Target, a DUF2218 domain-containing protein: MPRSEARVATDRPHRYAKQLASHLGRRSETSWDEETGEGRLLFQNGTGSLTAVDGALLLSVESEAEHLDLLEDVVGRHLVRFGTKDELVVEWRRDTGEPGTSQRKAEDAE

Starting binder, a nanobody (VHH): QVQLVESGGGMVQPGGSLRLSCAASGFTVNSYYMSWVRRAPGKGPEWVSDILDGMGYTWYADSVKGRFTISRDNAKNTLYLQMNSLKPEDTALYYCARLDLELDSETYHWGQGTQVTVSS

Structure prediction before any mutation:
Amino acid sequence: MPRSEARVATDRPHRYAKQLASHLGRRSETSWDEETGEGRLLFQNGTGSLTAVDGALLLSVESEAEHLDLLEDVVGRHLVRFGTKDELVVEWRRDTGEPGTSQRKAEDAE
Amino acid sequence: QVQLVESGGGMVQPGGSLRLSCAASGFTVNSYYMSWVRRAPGKGPEWVSDILDGMGYTWYADSVKGRFTISRDNAKNTLYLQMNSLKPEDTALYYCARLDLELDSETYHWGQGTQVTVSS
Repeated sequence: MPRSEARVATDRPHRYAKQLASHLGRRSETSWDEETGEGRLLFQNGTGSLTAVDGALLLSVESEAEHLDLLEDVVGRHLVRFGTKDELVVEWRRDTGEPGTSQRKAEDAE
Repeated sequence: QVQLVESGGGMVQPGGSLRLSCAASGFTVNSYYMSWVRRAPGKGPEWVSDILDGMGYTWYADSVKGRFTISRDNAKNTLYLQMNSLKPEDTALYYCARLDLELDSETYHWGQGTQVTVSS
């Protein structure tokens, strides 16, 4: 099963992971274990995981290759929105050899 | 200024179909998290469907899954809800909403709503 991963440097990985799991859990099946700092996300097109570690939030998604960009987009866009003030950027790396996508808040042209 | 204007509601018999439209101004629909929410008489708001910005991942409430389809048209800057196999319990005022999601807050921008009535 194709897999994509991202490491997002942050000094608040548990806060972001908790919010991701909580918000996505309104619409999808999710789990979050506060003690281990691990979470799982179940999507129609595949699965995801969250791991809060010292200094970073580790993200992964796993699906058929044709859905990797969709799942990267779902997880990455939510994180970027929550992390606008921290200017978070999510860059995905795939095990398929293809380039992963990236998500960031668009800069204003003003 | 952000504005959302719903249309396409009306009266229809059970089993019928309707297509709701939500014309947006002041922002680009494809760049925002968009929702349909409904209020049946005497009840609070019930979430119906979401479409995420970007690639447009969608979610549906169990009560409408398989019958309703959310979509958007960037050229017309419009969000749609296609409603098939309508039931009397789908009778409600339907609102289009833009969700502004942040770490510590959620803000909804609502339209005025369009009435859907499903009865014989």

The site is mostly helical. The target presents the arginines R15, R26, R27, R77 and R81, nonpolar and ring-bearing residues such as H23, L24, L70, V74, H78 and F82, and an acidic patch at D69 and D73. Residues are numbered sequentially along each chain, without an antibody numbering scheme.

All structures and outcomes here come from computer prediction, and none is measured in a lab. Each step makes one edit to the parent sequence, meaning the best nanobody so far, and is compared with it.

What does L101Y, a change from leucine to tyrosine in CDR3, do to binding?

Result: Predicted affinity increases. The leucine rests against the target's H23 and F82, and the tyrosine keeps those partners while also reaching H78 and R81. A broad, flat ring probably spans this cluster better than a branched side chain. Elsewhere, binder D53 gains packing against target R77, and binder Y33 loses its contact with target H78. L101Y becomes part of the parent sequence.

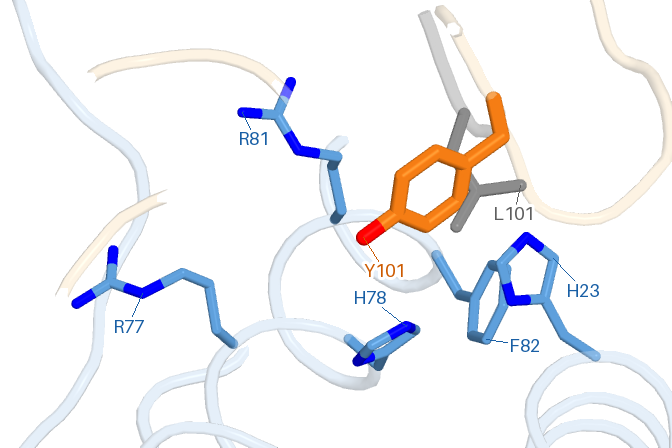
L101Y, with the old side chain in gray, the new one in orange, and target residues H23, R77, H78, R81 and F82 in blue. Here and below, any dashes link polar atoms that lie close in one sampled model; some don't hold up in repeat predictions, and the text doesn't count them.

How does the design respond to G54N, which adds an amide side chain in CDR2?

Result: Computed binding goes down sharply. The glycine only grazes the target's D73 and R77, and with asparagine there the nanobody cannot be placed reliably. There may be little room beside the target helix, or the loop may need a backbone shape that glycine adopts most easily.

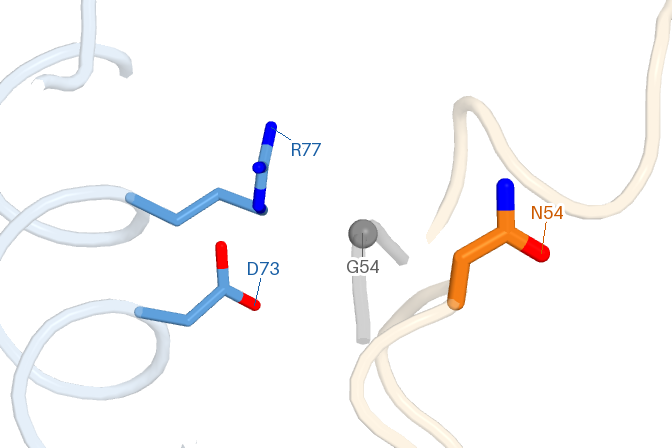
G54N laid onto the parent sequence's pose, near target D73 and R77.

What follows from D50E, which lengthens an acidic CDR2 side chain by one carbon?

Result: The edit is predicted to impair binding severely. The aspartate forms a salt bridge with the target's R27, while the glutamate variant yields no dependable model of the complex. Since the charge is unchanged, the position of the carboxylate appears to matter.

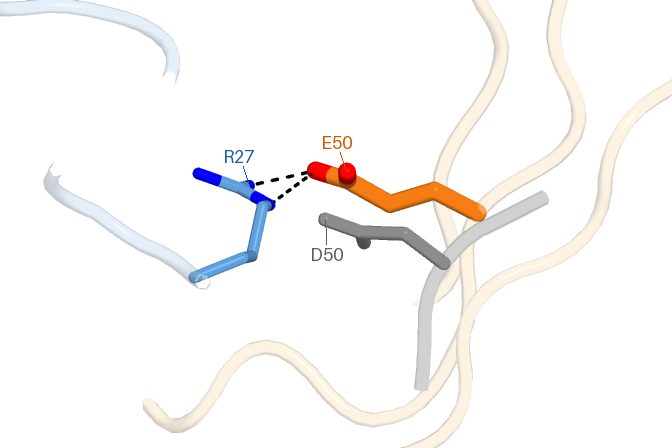
D50E beside target R27.

Does Y101F, which removes the hydroxyl from the CDR3 tyrosine, change anything?

Result: It is expected to enhance affinity. Phenylalanine touches the same target residues, H23, H78, R81 and F82, and binder D53 trades packing for a salt bridge with target R77. The contacts at position 101 do not explain the gain, though a hydroxyl may be costly to bury there. Y101F is carried forward.

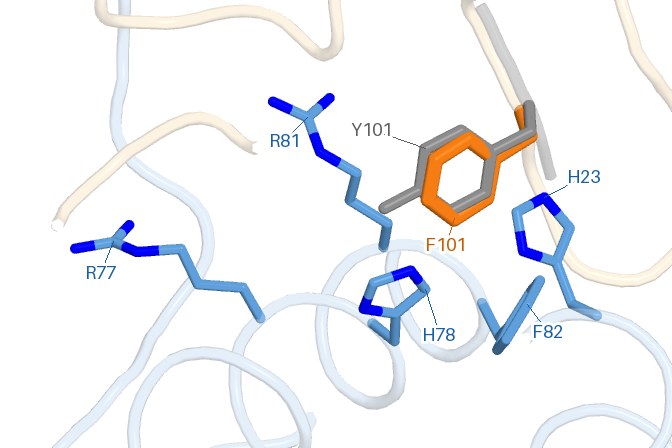
Y101F among target H23, R77, H78, R81 and F82.

What is the effect of L52V, which shortens a nonpolar side chain in CDR2?

Result: Computed binding goes up. Valine keeps the leucine's contact with target H78 and gives up the one with V74. Around it, binder Y33 returns to target H78, binder W59 reaches target L24, and binder D53 reverts from a salt bridge to packing against target R77. The smaller residue may let its aromatic neighbors settle closer to the target. The parent sequence now carries V52 and F101.

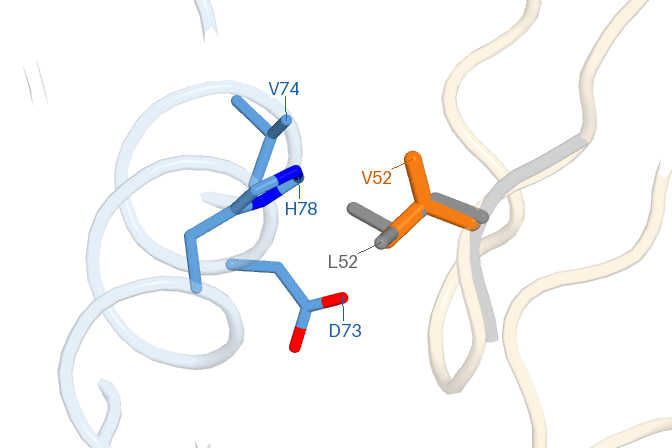
L52V next to target D73, V74 and H78.

How does Y57S, from tyrosine to serine in CDR2, fare?

Result: Predicted affinity decreases steeply. The tyrosine lies against the target's F43, L70, L71 and V74 and hydrogen bonds to the backbone of Q44. No trustworthy binding arrangement emerges with serine, which is presumably too short to cover that nonpolar patch or reach the backbone.

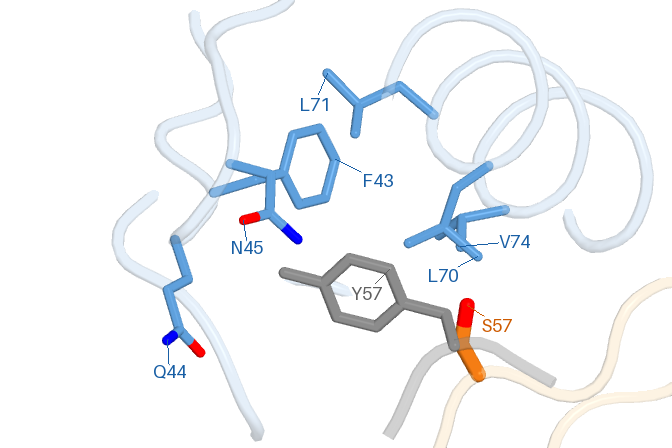
Y57S with target F43, Q44, N45, L70, L71 and V74.

What happens with G54V, which places a branched nonpolar residue in CDR2?

Result: It is expected to hurt binding badly. In place of the glycine's light approach to target D73 and R77, there is no reliable complex to inspect. Polar asparagine and nonpolar valine fare alike, which suggests a limit set by space or backbone shape.

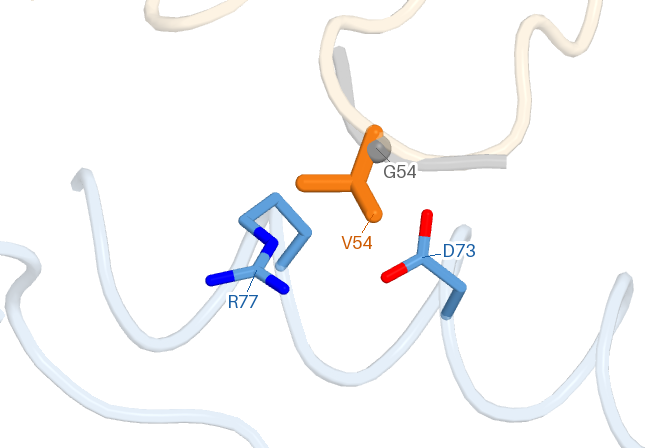
G54V near target D73 and R77.

What does M55D, from methionine to a short acid in CDR2, do?

Result: Computed binding falls a long way. Methionine lies along the target's D69, L70 and D73, and its backbone hydrogen bonds to D73. Aspartate loses that bond and only skims target L70, D73 and R77. Lost packing is a likely cause, perhaps compounded by a negative charge beside the acidic patch.

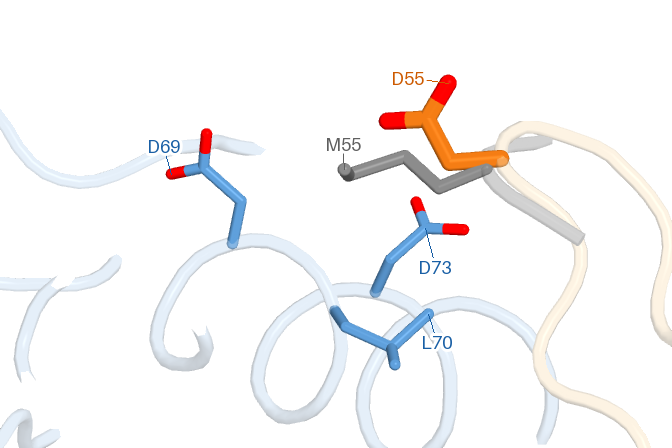
M55D beside target D69, L70 and D73.

Does L103I, which moves the branch point of a CDR3 side chain, matter?

Result: Predicted affinity stays about the same. Like leucine, isoleucine sits against the target's R15, Y16, Q19 and F82 and makes a backbone hydrogen bond to R15. A bond between the backbones of this residue and target F82 disappears at little apparent cost. The surface seems to accept either shape, and the parent sequence keeps L103.

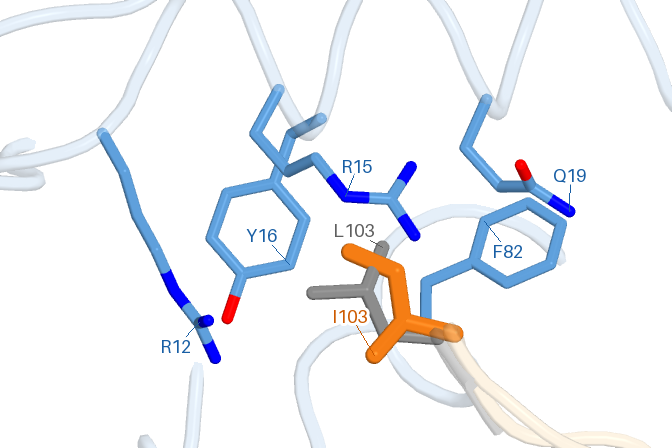
L103I among target R12, R15, Y16, Q19 and F82.

What comes of Y33W, which enlarges an aromatic residue in CDR1?

Result: The edit is expected to reduce affinity greatly. Tyrosine touches the target's H78, and tryptophan adds H23 and L24. However, binder W59 loses its packing against target L24 and V74, as does binder L103 against target F82, although both gain hydrogen bonds. The larger ring may displace neighbors whose packing is worth more than the new contacts.

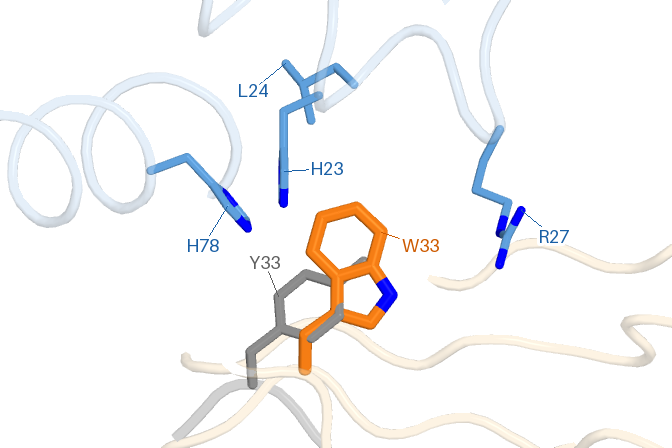
Y33W with target H23, L24, R27 and H78.

How does M55K, which puts a long basic side chain in CDR2, compare?

Result: Computed binding is essentially unchanged. Lysine preserves the packing against target D69 and D73 and the backbone hydrogen bond to D73. It loses target L70 but forms a salt bridge with D69, and these changes plausibly offset each other. M55 stays in the parent sequence.

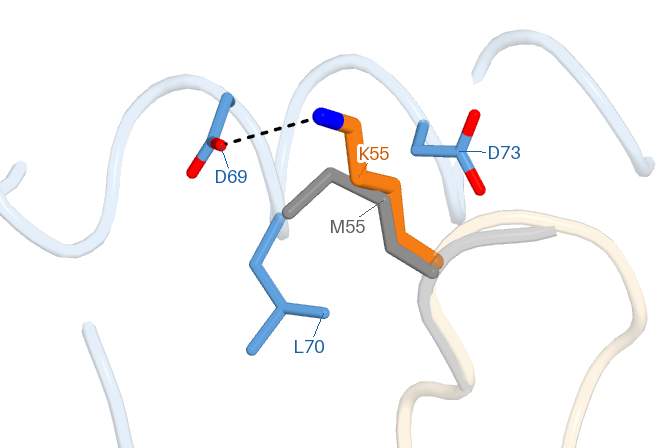
M55K beside target D69, L70 and D73.

And M55T, which puts a short, branched, hydroxyl-bearing residue at the same position?

Result: Predicted affinity decreases by a wide margin. Threonine keeps the backbone bond to target D73 and adds a side-chain hydrogen bond to it, but no longer reaches D69 or L70. The added bond apparently cannot replace a long side chain lying along the helix.

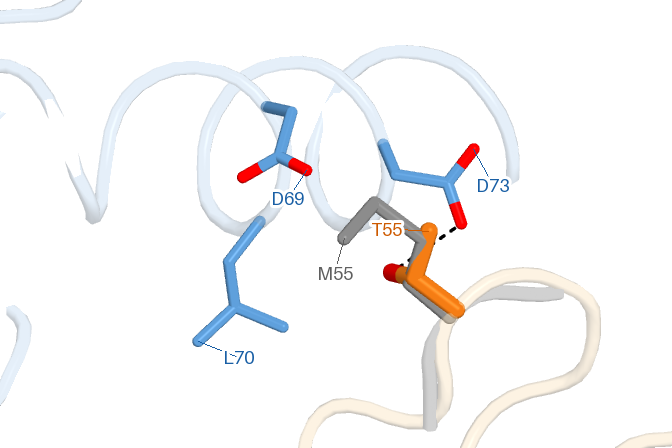
M55T beside target D69, L70 and D73.

What does Y32R, which brings a positive charge into CDR1, change?

Result: It is predicted to leave binding much as it is. The tyrosine makes only glancing contact with target R81. Arginine forms a salt bridge with the target's D108 but also sits near the like charge of R81, so attraction and repulsion may cancel. The edit is not carried forward.

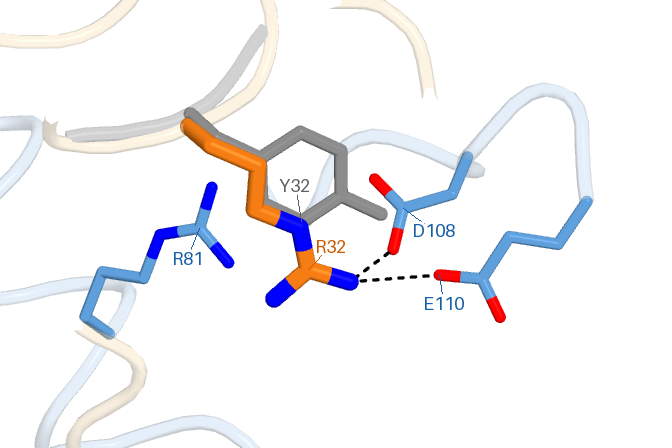
Y32R with target R81, D108 and E110.

What is the outcome of W59H, a change to a smaller, more polar ring in CDR2?

Result: A large drop in affinity is predicted. Tryptophan lies across the target's L24, R27 and V74 and hydrogen bonds to S28, whereas histidine retains only the R27 contact. Binder V52 picks up target V74, but that seems a poor substitute for the coverage of the larger ring.

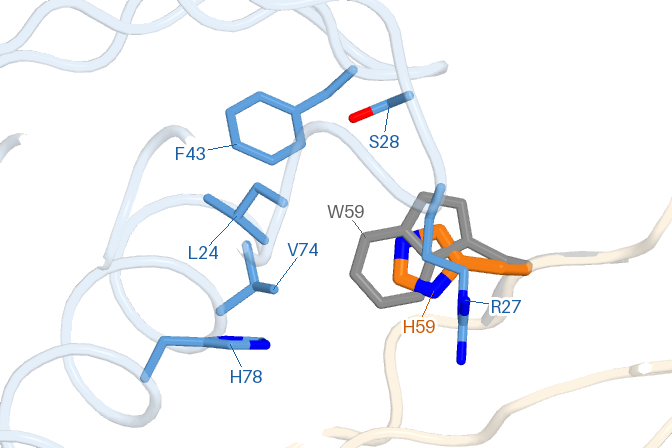
W59H among target L24, R27, S28, F43, V74 and H78.

How does Y57E, from tyrosine to glutamate in CDR2, turn out?

Result: It is predicted to impair binding heavily. The ring that covers target F43, L70, L71 and V74 is gone, along with the hydroxyl that bonds to Q44, and the variant has no convincing placement. Together with the serine result, this suggests that the patch needs a large, mostly nonpolar partner.

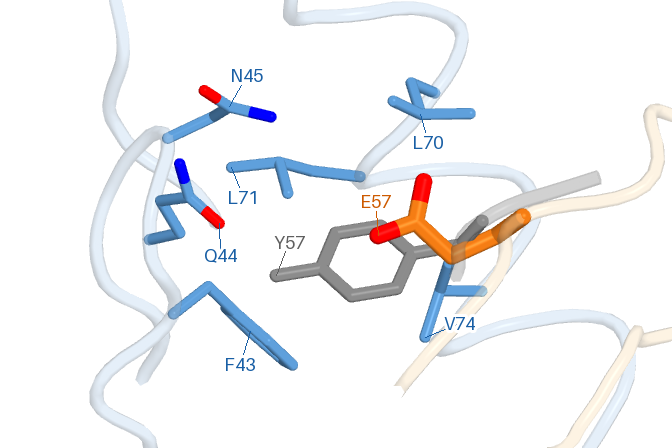
Y57E with target F43, Q44, N45, L70, L71 and V74.

What about M55S, which gives this CDR2 position a small, unbranched polar residue?

Result: Computed binding goes down substantially. Serine hydrogen bonds to target D73 through both backbone and side chain, but loses methionine's contacts with D69 and L70. Aspartate, threonine and serine all fare poorly while lysine holds level, so length looks like the main requirement.

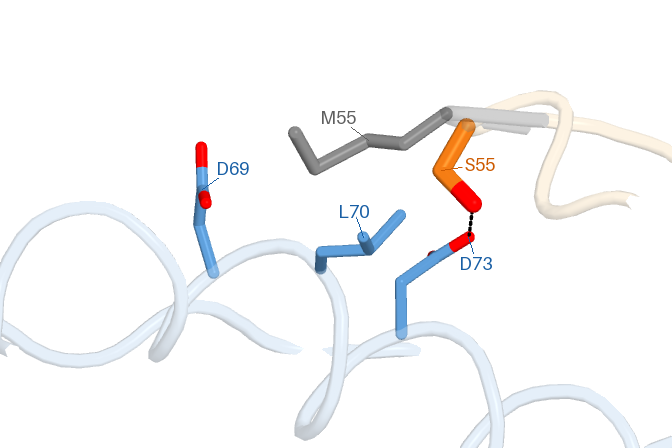
M55S beside target D69, L70 and D73.

What happens when W59Q replaces the CDR2 tryptophan with a flexible amide?

Result: The edit is expected to reduce affinity sharply. Glutamine still meets the target's R27 but loses L24, V74 and the hydrogen bond to S28. A new bond from the backbone of binder T58 to target Q44 does not make up the difference. As with histidine, the missing ring surface is the likely cause.

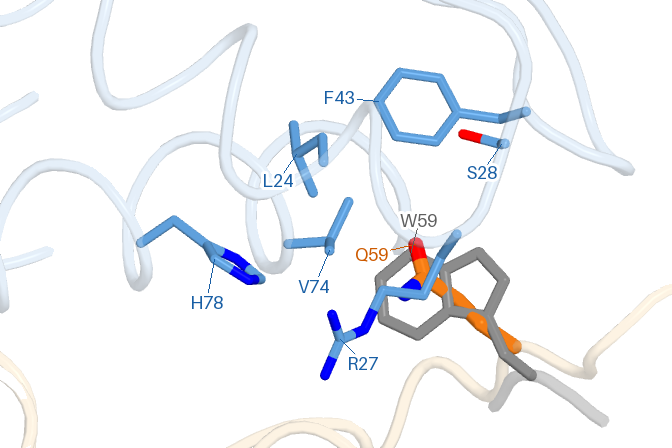
W59Q among target L24, R27, S28, F43, V74 and H78.

How does the design take D50Y, from an acid to an aromatic residue in CDR2?

Result: Predicted affinity decreases greatly. The salt bridge to target R27 vanishes, and tyrosine finds no consistent partner. Binder W59 also loses its contact with target L24 and its bond to S28, so the bulk may disturb a neighbor as well. Considering the glutamate result too, this position appears to need both the charge and the compact size of aspartate.

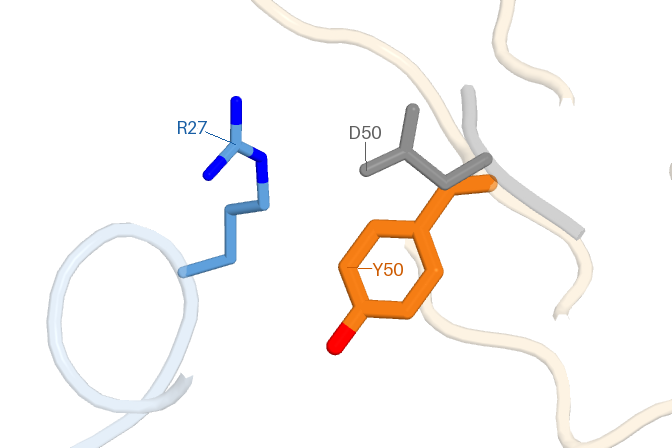
D50Y beside target R27.

What does E106W, from glutamate to tryptophan in CDR3, bring?

Result: It is expected to hurt binding considerably. Tryptophan gives up the salt bridge with target R26 and leans on H23, R81 and F82. Meanwhile binder F101 loses target H23, and binder S31 loses its backbone bond to target R81. The new ring probably competes for surface that the nanobody already uses.

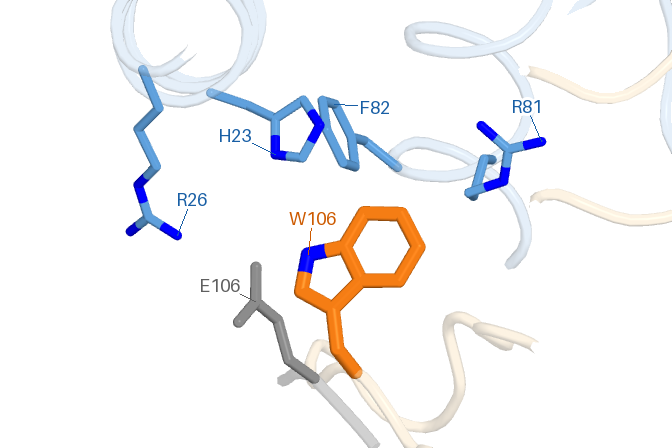
E106W with target H23, R26, R81 and F82.

The best design of the series is L52V+L101F relative to the start, and its predicted affinity is far higher: QVQLVESGGGMVQPGGSLRLSCAASGFTVNSYYMSWVRRAPGKGPEWVSDIVDGMGYTWYADSVKGRFTISRDNAKNTLYLQMNSLKPEDTALYYCARLDFELDSETYHWGQGTQVTVSS

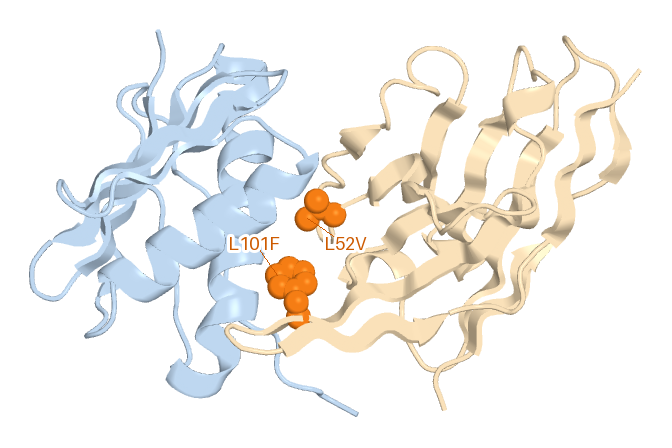
The whole final complex, with the target in pale blue, the binder in pale orange and the side chains of L52V+L101F as orange spheres.

The predictions favor a binder that covers the target's nonpolar and ring-bearing surfaces with well-fitted aromatic residues. Binder F101 lies against target H23, H78, R81 and F82, binder Y57 covers the patch around target F43 and L70, and binder W59 spans target L24, R27 and V74. In support, valine is preferred to leucine at binder position 52, while leucine and isoleucine serve about equally at 103. Position 55 calls for a long side chain, methionine or lysine, that reaches target D69.

The favored design also meets the target's arginines with acids: binder D50, D53, D104 and E106 pair with target R27, R81, R15 and R26, respectively. Of these, only positions 50 and 106 are varied here, and even glutamate cannot stand in for aspartate at 50.

The predictions argue against adding a side chain at binder G54, putting short residues at 55, replacing the rings at 57 or 59 with smaller polar groups, and introducing bulkier rings at 33, 50 or 106. Extra contacts are not expected to help when they come at the cost of a salt bridge or of the packing of well-placed neighbors.